Substitutions in a minibinder against a bacterial Xaa-Pro dipeptidyl-peptidase-like protein

The target is a bacterial Xaa-Pro dipeptidyl-peptidase-like domain-containing protein, possibly just one domain of it.

Target sequence: MHKPSFPVAAGETACLVLDGPVGPLEVVVDLPKADVPAQPIVAIICHPLSTEGGTLHNKVVTMTATTLREQGIATVRFNFRSVGGSAGEFDHGVGEQDDLKAVAAWVRSQRPDDRLWLAGFSFGSFVSLKAAAELQPEALISIAPPAGRWDFDGIAPPARWLVIQGEQDEIVDPQAVYQWLDTLDFPHELVRMPETSHFFHRKLIDLRGALTHGVKHWLGAAA

Starting binder sequence: QEIDMSPEEAAALVRAIMRRIQQTDDEEEEERLQEQLRALIEYLRRQAATNDEARRALRAILRR

Folding the sequences together gives this model.
Amino acid sequence: MHKPSFPVAAGETACLVLDGPVGPLEVVVDLPKADVPAQPIVAIICHPLSTEGGTLHNKVVTMTATTLREQGIATVRFNFRSVGGSAGEFDHGVGEQDDLKAVAAWVRSQRPDDRLWLAGFSFGSFVSLKAAAELQPEALISIAPPAGRWDFDGIAPPARWLVIQGEQDEIVDPQAVYQWLDTLDFPHELVRMPETSHFFHRKLIDLRGALTHGVKHWLGAAA
Amino acid sequence: QEIDMSPEEAAALVRAIMRRIQQTDDEEEEERLQEQLRALIEYLRRQAATNDEARRALRAILRR
Repeated sequence: MHKPSFPVAAGETACLVLDGPVGPLEVVVDLPKADVPAQPIVAIICHPLSTEGGTLHNKVVTMTATTLREQGIATVRFNFRSVGGSAGEFDHGVGEQDDLKAVAAWVRSQRPDDRLWLAGFSFGSFVSLKAAAELQPEALISIAPPAGRWDFDGIAPPARWLVIQGEQDEIVDPQAVYQWLDTLDFPHELVRMPETSHFFHRKLIDLRGALTHGVKHWLGAAA
Repeated sequence: QEIDMSPEEAAALVRAIMRRIQQTDDEEEEERLQEQLRALIEYLRRQAATNDEARRALRAILRR
């Protein structure tokens, strides 16, 4: 069984293959550049639904990775089962949680002193929210969580939970997200993005701003 | 104007459009695709009020 090494060189982008629960998982690691103070944090970022073209190259996913990397955070993107070079078949949000858990286990084995953050867009936010109960990340970023569409029973997000929702989202109803959040007894920080559609068309720079400001106060002290 | 396709055909087109939105680097193309996406989803929502096929198609797109 092959377990690749986590990259170490400042500014490195490494394309790796991991042994996942149903075969290989394609992984991309981006390390902070040398001119940015490195944080002892690794963030794993989950892509949206593959049946609608979601991959680790999705524009929201790559903007999230780029933004966190600019804050000194090492980022890990991966393709869920059935996507790109990742083996297996789409498992409707169940097996995809196991894919994320396998990536997280690898990250923790390679960087045991780093804090773990999770992020996800759309379907990826559902998967990361469900897996957070077991993974216990220090922080969680949920972009367009599909409330009312997927079963969020049993979630246990960390206290450092940032939710970003576009107010013109044509796929995930913003009011369903706000109402769902109001039913929860979990602290969270909600950013409502005006005039913003599901795929953040012409709003990716605004997303960068929302992410930068939303996580800034978490960068120093551990939760 | 008026959309003349079955709910199943509209749903397939929605999924194809979502793929292209995520793949394209052309802002003009993405703008056109965003407009088409909204029109098709609005069409399916109107049809879903009285059409079970449209209701099922919409649920599949917006997740079950």

Every structure and every effect on binding described here comes from computation rather than experiment.

1. E8R leaves the predicted affinity essentially unaltered. Position 8 lies in the binder's first helix, and neither glutamate nor arginine makes a lasting contact with the target from there, which probably explains why the charge reversal matters so little. Elsewhere, the binder's Arg45 loses its hydrogen bond to the backbone of target Glu170, at no evident cost. The starting design remains the parent, the best design so far and the one to which the next substitution is made.

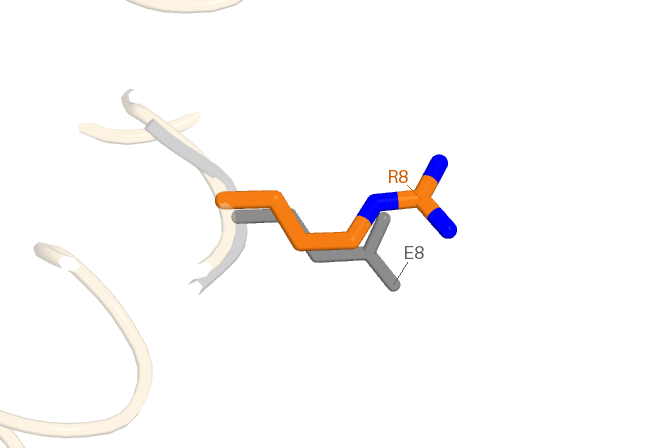
E8R, with no target residue near enough to draw; in the close-ups the old side chain is gray, the new one orange and target residues blue. The close-ups each come from a single predicted structure, whose polar contacts are dashed; only those that persist from model to model count as bonds in the text.

2. Q34K gives a much worse predicted binder. In the parent, Gln34 of helix 2 hydrogen-bonds to the target's Glu170 and Ser197 and lies against its His201. Lysine might seem a natural partner for Glu170, but the variant cannot be placed on the target with confidence. An amide both donates and accepts hydrogen bonds, whereas lysine only donates, so the site may depend on glutamine's particular polar geometry. The parent stays.

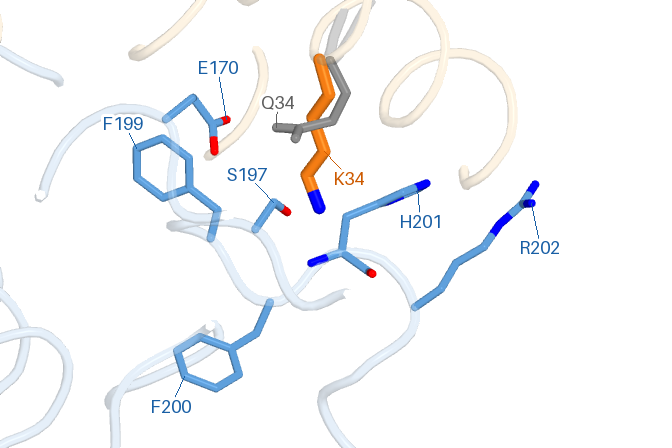
Q34K, with the variant laid onto the parent's pose, among target Glu170, Ser197, Phe199, Phe200, His201 and Arg202.

3. The calculations indicate that I21V+R38K disfavors complex formation. Ile21, in helix 1, rests against target Phe199 and hydrogen-bonds through its backbone to target Lys59; valine keeps the ring contact but loses the bond. In helix 2, Arg38 only grazes the target's Gln168, Glu170 and Ser197, and lysine holds no contact at all. The binder's Leu37 gains a contact with Phe199, while its Gln34 lets go of Ser197. These conservative changes appear to loosen the polar anchoring, though their effects cannot be separated. Neither is kept.

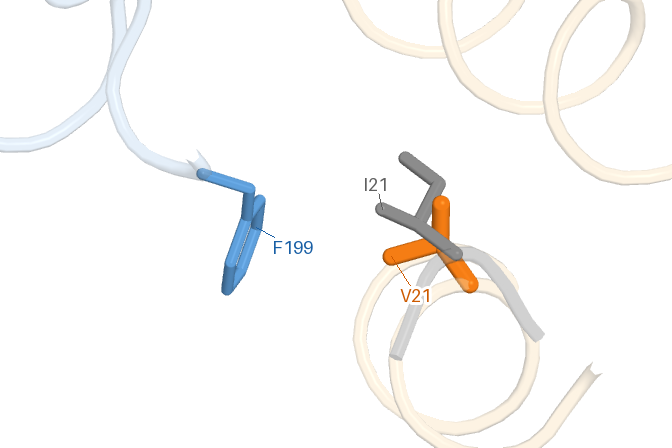
I21V beside target Phe199.

4. Predicted affinity is compromised by L62Y+R63H. Both positions are in the binder's C-terminal tail. Tyr62, like leucine, lies against the target's Arg149 and Ile171, but its backbone hydrogen bond moves from Arg149 to target Trp150. His63 preserves arginine's packing against Arg149 and Trp150 and adds a hydrogen bond to the Arg149 backbone. With so much retained, the contacts do not explain the decline. The parent is unchanged.

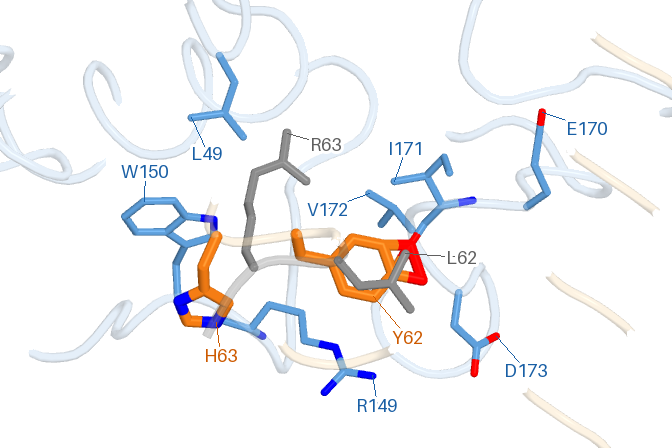
L62Y+R63H, with target residues including Arg149, Trp150, Glu170 and Ile171.

5. R15E+E30R: a far worse binder by prediction. Arg15, in helix 1, merely brushes target Thr51, but Glu30, in helix 2, forms a salt bridge with target Lys59 and both hydrogen-bonds to and packs against target His201. The variant has no reliable binding mode. Arginine at 30 would face a like charge in Lys59, and glutamate at 15 would bring an acid toward the loop carrying target Glu52. Either reversal could be responsible, and both are dropped.

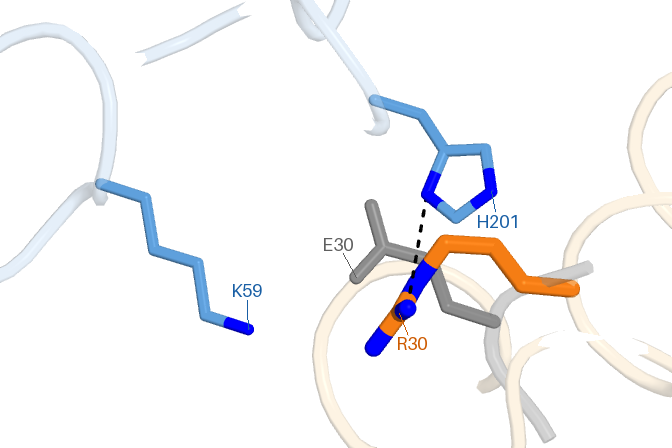
E30R beside target Lys59 and His201.

6. In the calculations, L62E strongly disfavors the complex. Glutamate retains this tail position's backbone hydrogen bond and packing with target Arg149, but it loses leucine's contact with target Ile171 and forms no salt bridge in return. The bond from the binder's Gln34 to target Ser197 also disappears. A carboxylate is probably a poor neighbor for the nonpolar Ile171 and the acidic Glu170 next to it. Touching Ile171 may not be sufficient, however, since tyrosine does so in design 4. Leu62 stays.

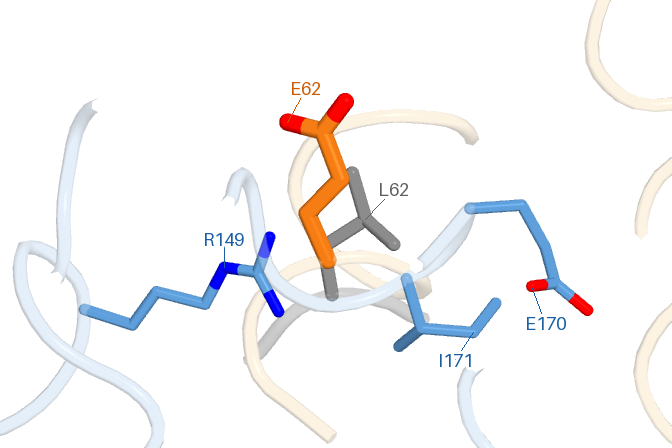
L62E with target Arg149, Glu170 and Ile171.

7. With M18R+R19L, predicted affinity is severely compromised. These neighbors in helix 1 do different jobs: Met18 lies against the target's Glu52, Ile171 and Phe199, while Arg19 leans on Glu52 and hydrogen-bonds to the backbone of target Thr51. No dependable complex emerges for the variant. Leucine's side chain cannot supply that hydrogen bond, and a broad guanidinium group may fit poorly where methionine sat, but the pair leaves the cause open. The parent stands.

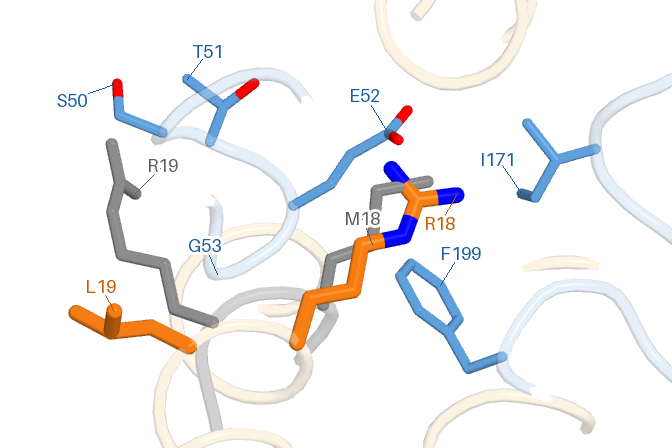
M18R+R19L near the target's Ser50 to Gly53, Ile171 and Phe199.

8. R15N+L37R makes a much worse binder in the model. Arg15 has only its glancing contact with target Thr51, while Leu37 of helix 2 packs against target Glu170, close to Ile171 and Phe199. The variant's position on the target is again uncertain. Arginine could in principle pair with Glu170, but it would bring a long, charged side chain into largely nonpolar surroundings. Losing Arg15 may also matter, as it is replaced in design 5 too. Neither substitution goes forward.

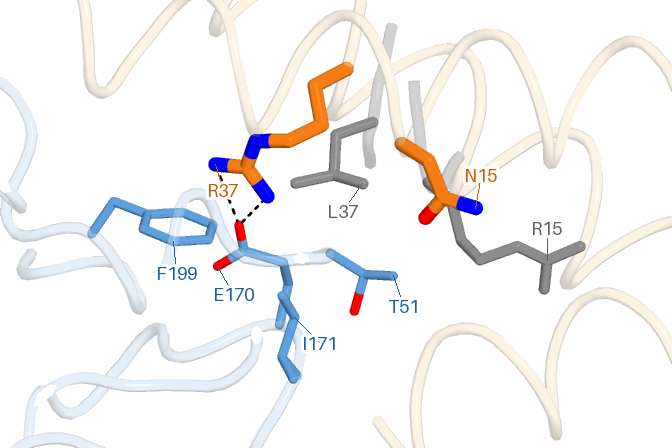
R15N+L37R with target Thr51, Glu170, Ile171 and Phe199.

9. The calculations have M18W+E27T strongly disfavoring association. Met18 fits among the target's Glu52, Ile171 and Phe199, whereas Glu27, early in helix 2, only skirts its His201 and Arg202. There is no trustworthy pose from which to read new contacts. A rigid indole may be too bulky for a space that flexible methionine occupies, although removing an acid near Arg202 could contribute. The starting design is still the parent.

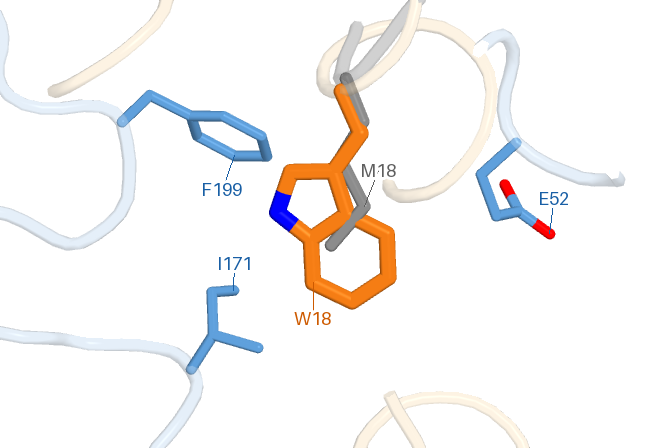
M18W among target Glu52, Ile171 and Phe199.

10. Predicted affinity improves with I21M+R63Q. Met21 keeps the backbone hydrogen bond to target Lys59 but gives up isoleucine's contact with target Phe199. The larger change is in the tail, where Arg63 simply lay against the target's Arg149 and Trp150. Gln63 hydrogen-bonds to target Glu52 and Trp150, pairs backbone to backbone with Ile171, and nestles among Pro146, Arg149, Ile171 and Val172. In helix 1, the binder's Arg15 now contacts target Thr51 and its Gln22 engages Lys59, while Arg19 and Gln22 lose their bonds to the Thr51 and Glu52 backbones, respectively. A neutral amide plausibly settles beside Arg149 more easily than another positive charge, but neither substitution is tested alone. This design becomes the parent.

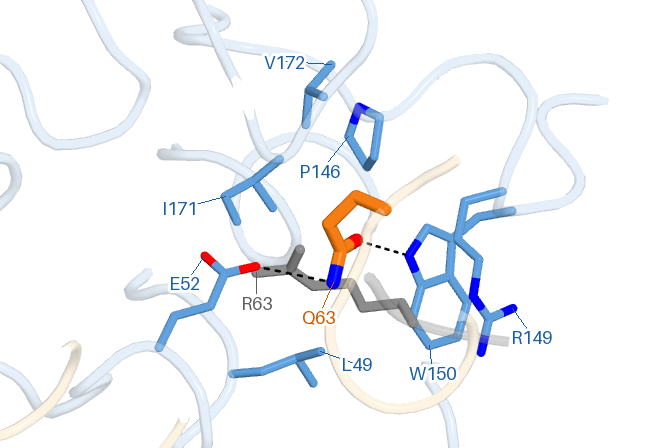
R63Q, with the old binder laid onto the new pose, among target residues including Glu52, Pro146, Arg149, Trp150, Ile171 and Val172.

11. E30H: a worse binder, as modelled. Histidine still lies against target His201, but it has neither glutamate's hydrogen bond to that residue nor its salt bridge to target Lys59. The binder's Met21 and Gln22 lose their hold on Lys59 as well. New contacts, from binder Arg19 to target Thr51 and Gly53 and from Met21 to target Phe199, do not make up for this. The carboxylate seems to help organize the interface around Lys59, and Glu30 is retained.

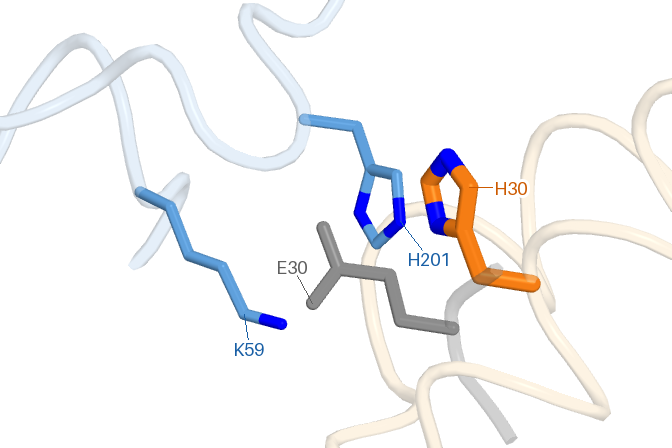
E30H beside target Lys59 and His201.

12. The calculations indicate that E31D favors complex formation. Glu31, in helix 2, makes a salt bridge with target Arg202. Aspartate preserves it and adds a hydrogen bond to target His201, while the binder's Gln22 picks up a contact with target Gly53. Shortening the side chain by a methylene apparently puts the carboxylate where it can serve both His201 and Arg202. Asp31 joins Met21 and Gln63 in the new parent.

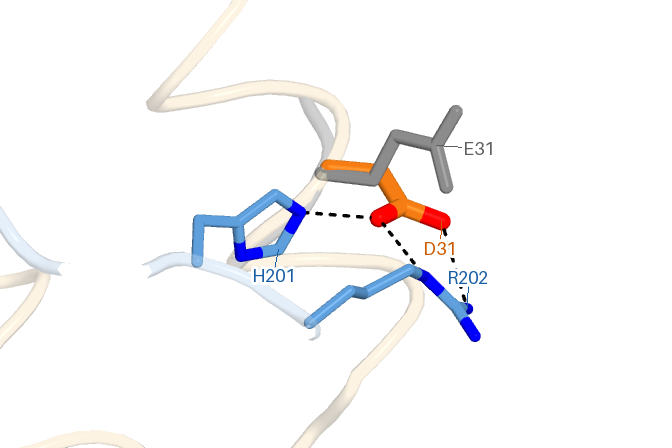
E31D beside target His201 and Arg202.

13. For M18K+R64M, the predicted affinity is improved. In the parent, Met18 touches the target's Glu52 and Phe199; lysine keeps the Phe199 contact and forms a salt bridge with Glu52. At the C-terminus, Arg64 had paired with target Asp173. Met64 sits somewhere quite different, enclosed by the target's Pro48, Glu52, Ile171, His198 and Phe199, with its backbone hydrogen-bonded to target Ser122 and to the backbone of Leu49. The binder's Arg15 also gains a salt bridge to Glu52, and both it and Arg19 bond to the target's Thr51 backbone, though Gln22 loses its Gly53 contact and its bond to target Lys59. The likely picture is a nonpolar side chain filling a pocket while basic residues gather around Glu52, with the credit undivided between the substitutions. Lysine's showing also suggests that positive charge at 18 was not in itself the trouble in design 7. Both substitutions pass into the parent.

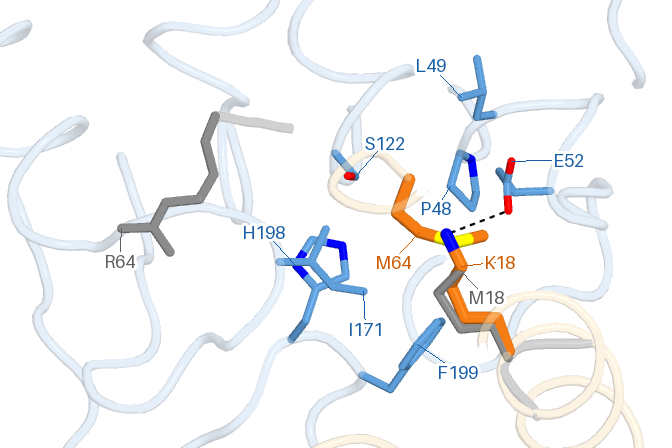
M18K+R64M, with the old binder laid onto the new pose, among target Pro48, Leu49, Glu52, Ser122, Ile171, His198 and Phe199.

14. Q1S+Q34M is predicted to be a far worse binder. The N-terminal residue stays clear of the target either way. Met34 packs against the target's His201 and Phe199 but cannot make glutamine's hydrogen bonds to Glu170 and Ser197. The binder's Arg15 and Gln22 lose bonds to the backbone of target Thr51 and Glu52, and added packing elsewhere, such as binder Lys18 against target Ile171, does not compensate. The lost amide is the more likely cause, in keeping with design 2. The parent stays.

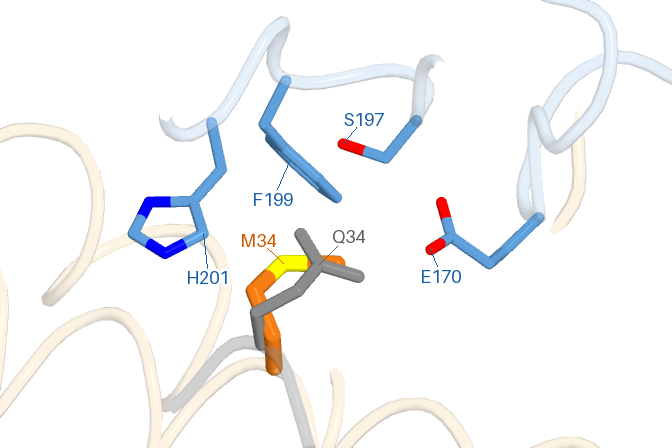
Q34M with target Glu170, Ser197, Phe199 and His201.

15. By calculation, R59D+A60R is roughly neutral toward complex formation. Both positions belong to the binder's third helix. Its Arg59 hydrogen-bonds through the backbone to target Arg149, and aspartate keeps this bond while adding a salt bridge to the same residue. Position 60 trades a faint contact with target Glu52 for an equally faint one with Arg149. The new ion pair brings no clear benefit, perhaps because it is exposed to solvent or offset by the arginine next door. The pair is not adopted.

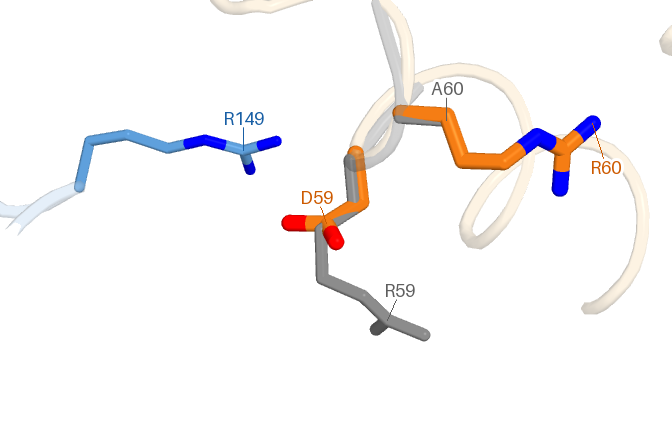
R59D+A60R beside target Arg149.

16. E30D+L62F badly compromises the predicted affinity. Asp30 keeps the hydrogen bond and packing with target His201 but loses the salt bridge to target Lys59, presumably for lack of reach. Leu62 is only lightly engaged in this parent, and phenylalanine lies more fully against the target's Arg149 and Ile171. Meanwhile the binder's Arg15 loses its bonds to target Thr51 and Glu52, and its Glu27 no longer leans on target Arg202. The broken Lys59 bridge echoes design 11 and the aromatic ring at 62 echoes design 4, so both substitutions are suspect. Neither is kept.

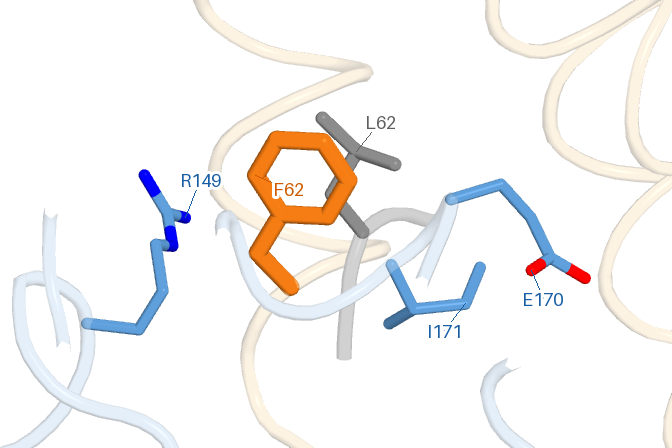
L62F with target Arg149, Glu170 and Ile171.

17. A60R alone: no appreciable change in predicted binding. Alanine and arginine alike only skim target Glu52 from helix 3, and the added charge forms no salt bridge. Position 60 appears peripheral. Read alongside design 15, this suggests that R59D is also close to neutral and is not masking a penalty from Arg60. The parent is unchanged.

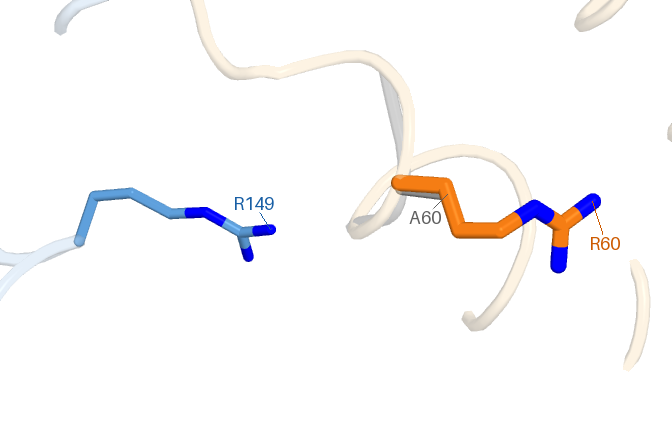
A60R near target Arg149.

18. The calculations indicate that Q34M+A49R strongly disfavors complex formation. The binder's position 49, in helix 2, makes no persistent target contact as either residue. Met34 again exchanges hydrogen bonds to the target's Glu170 and Ser197 for packing against Phe199, while staying in contact with His201. The binder's Arg15 loses its bonds to target Thr51 and Glu52, and its Gln22 loses the bond to the Glu52 backbone. Seeing the same decline as in design 14, with a different noncontacting partner, points firmly to Q34M. The parent is retained.

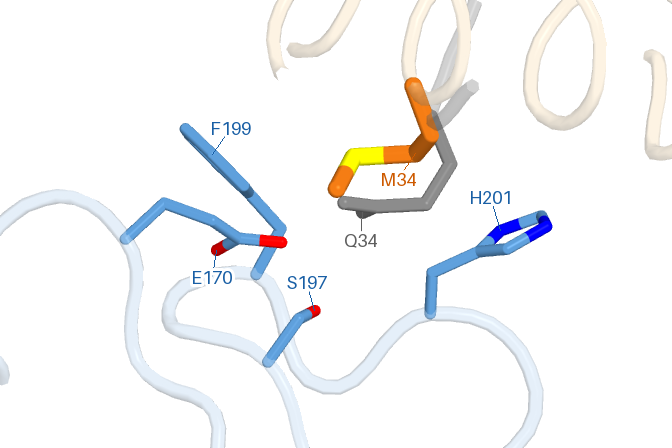
Q34M among target Glu170, Ser197, Phe199 and His201.

The best design overall is design 13, which carries M18K+I21M+E31D+R63Q+R64M. It is predicted to bind far better than the starting design, and its interface is modelled with confidence.

Final binder sequence: QEIDMSPEEAAALVRAIKRRMQQTDDEEEEDRLQEQLRALIEYLRRQAATNDEARRALRAILQM

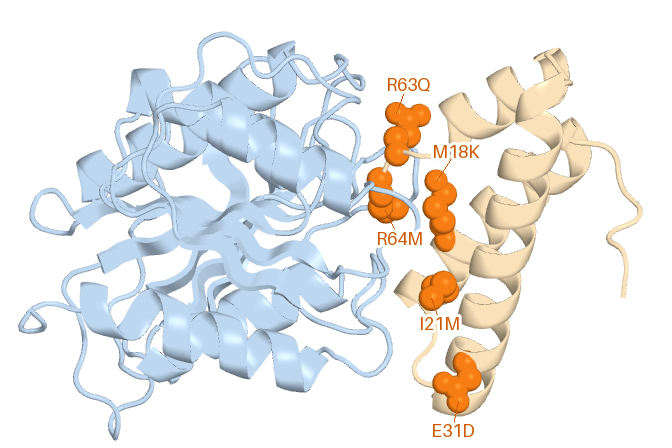
The whole final complex, with the target pale blue, the binder pale orange and the side chains that differ from the start shown as orange spheres.

For this target, the predictions favor a precisely matched polar face on binder helix 2. Position 34 wants glutamine, bridging target Glu170 and Ser197. Position 30 wants a glutamate long enough to join target Lys59 and His201, while position 31 does better with the shorter aspartate against His201 and Arg202. The binder's Leu37 and Ile41 supply nonpolar packing around target Glu170, with Leu37 also reaching Phe199.

On helix 1, the favored arrangement sets basic side chains, Arg15, Lys18 and Arg19, against target Thr51 and Glu52, with Met21 and Gln22 on target Phe199 and the backbone at 21 and 24 bonded to target Lys59. In the tail, the predictions favor leucine at 62, neutral glutamine at 63 and a flexible, nonpolar methionine at 64 in the pocket lined by target Pro48, Ile171, His198 and Phe199. The preferences at 18, 21, 63 and 64 rest on paired substitutions and are less certain individually.

The predictions argue against replacing Gln34 or Glu30 and against an acid at 62. More tentatively, they discourage aromatic rings at 18 or 62, arginine at 37, and the removal of Arg15 or Arg19. Changing the charge at binder positions 8, 59 or 60 is expected to achieve little.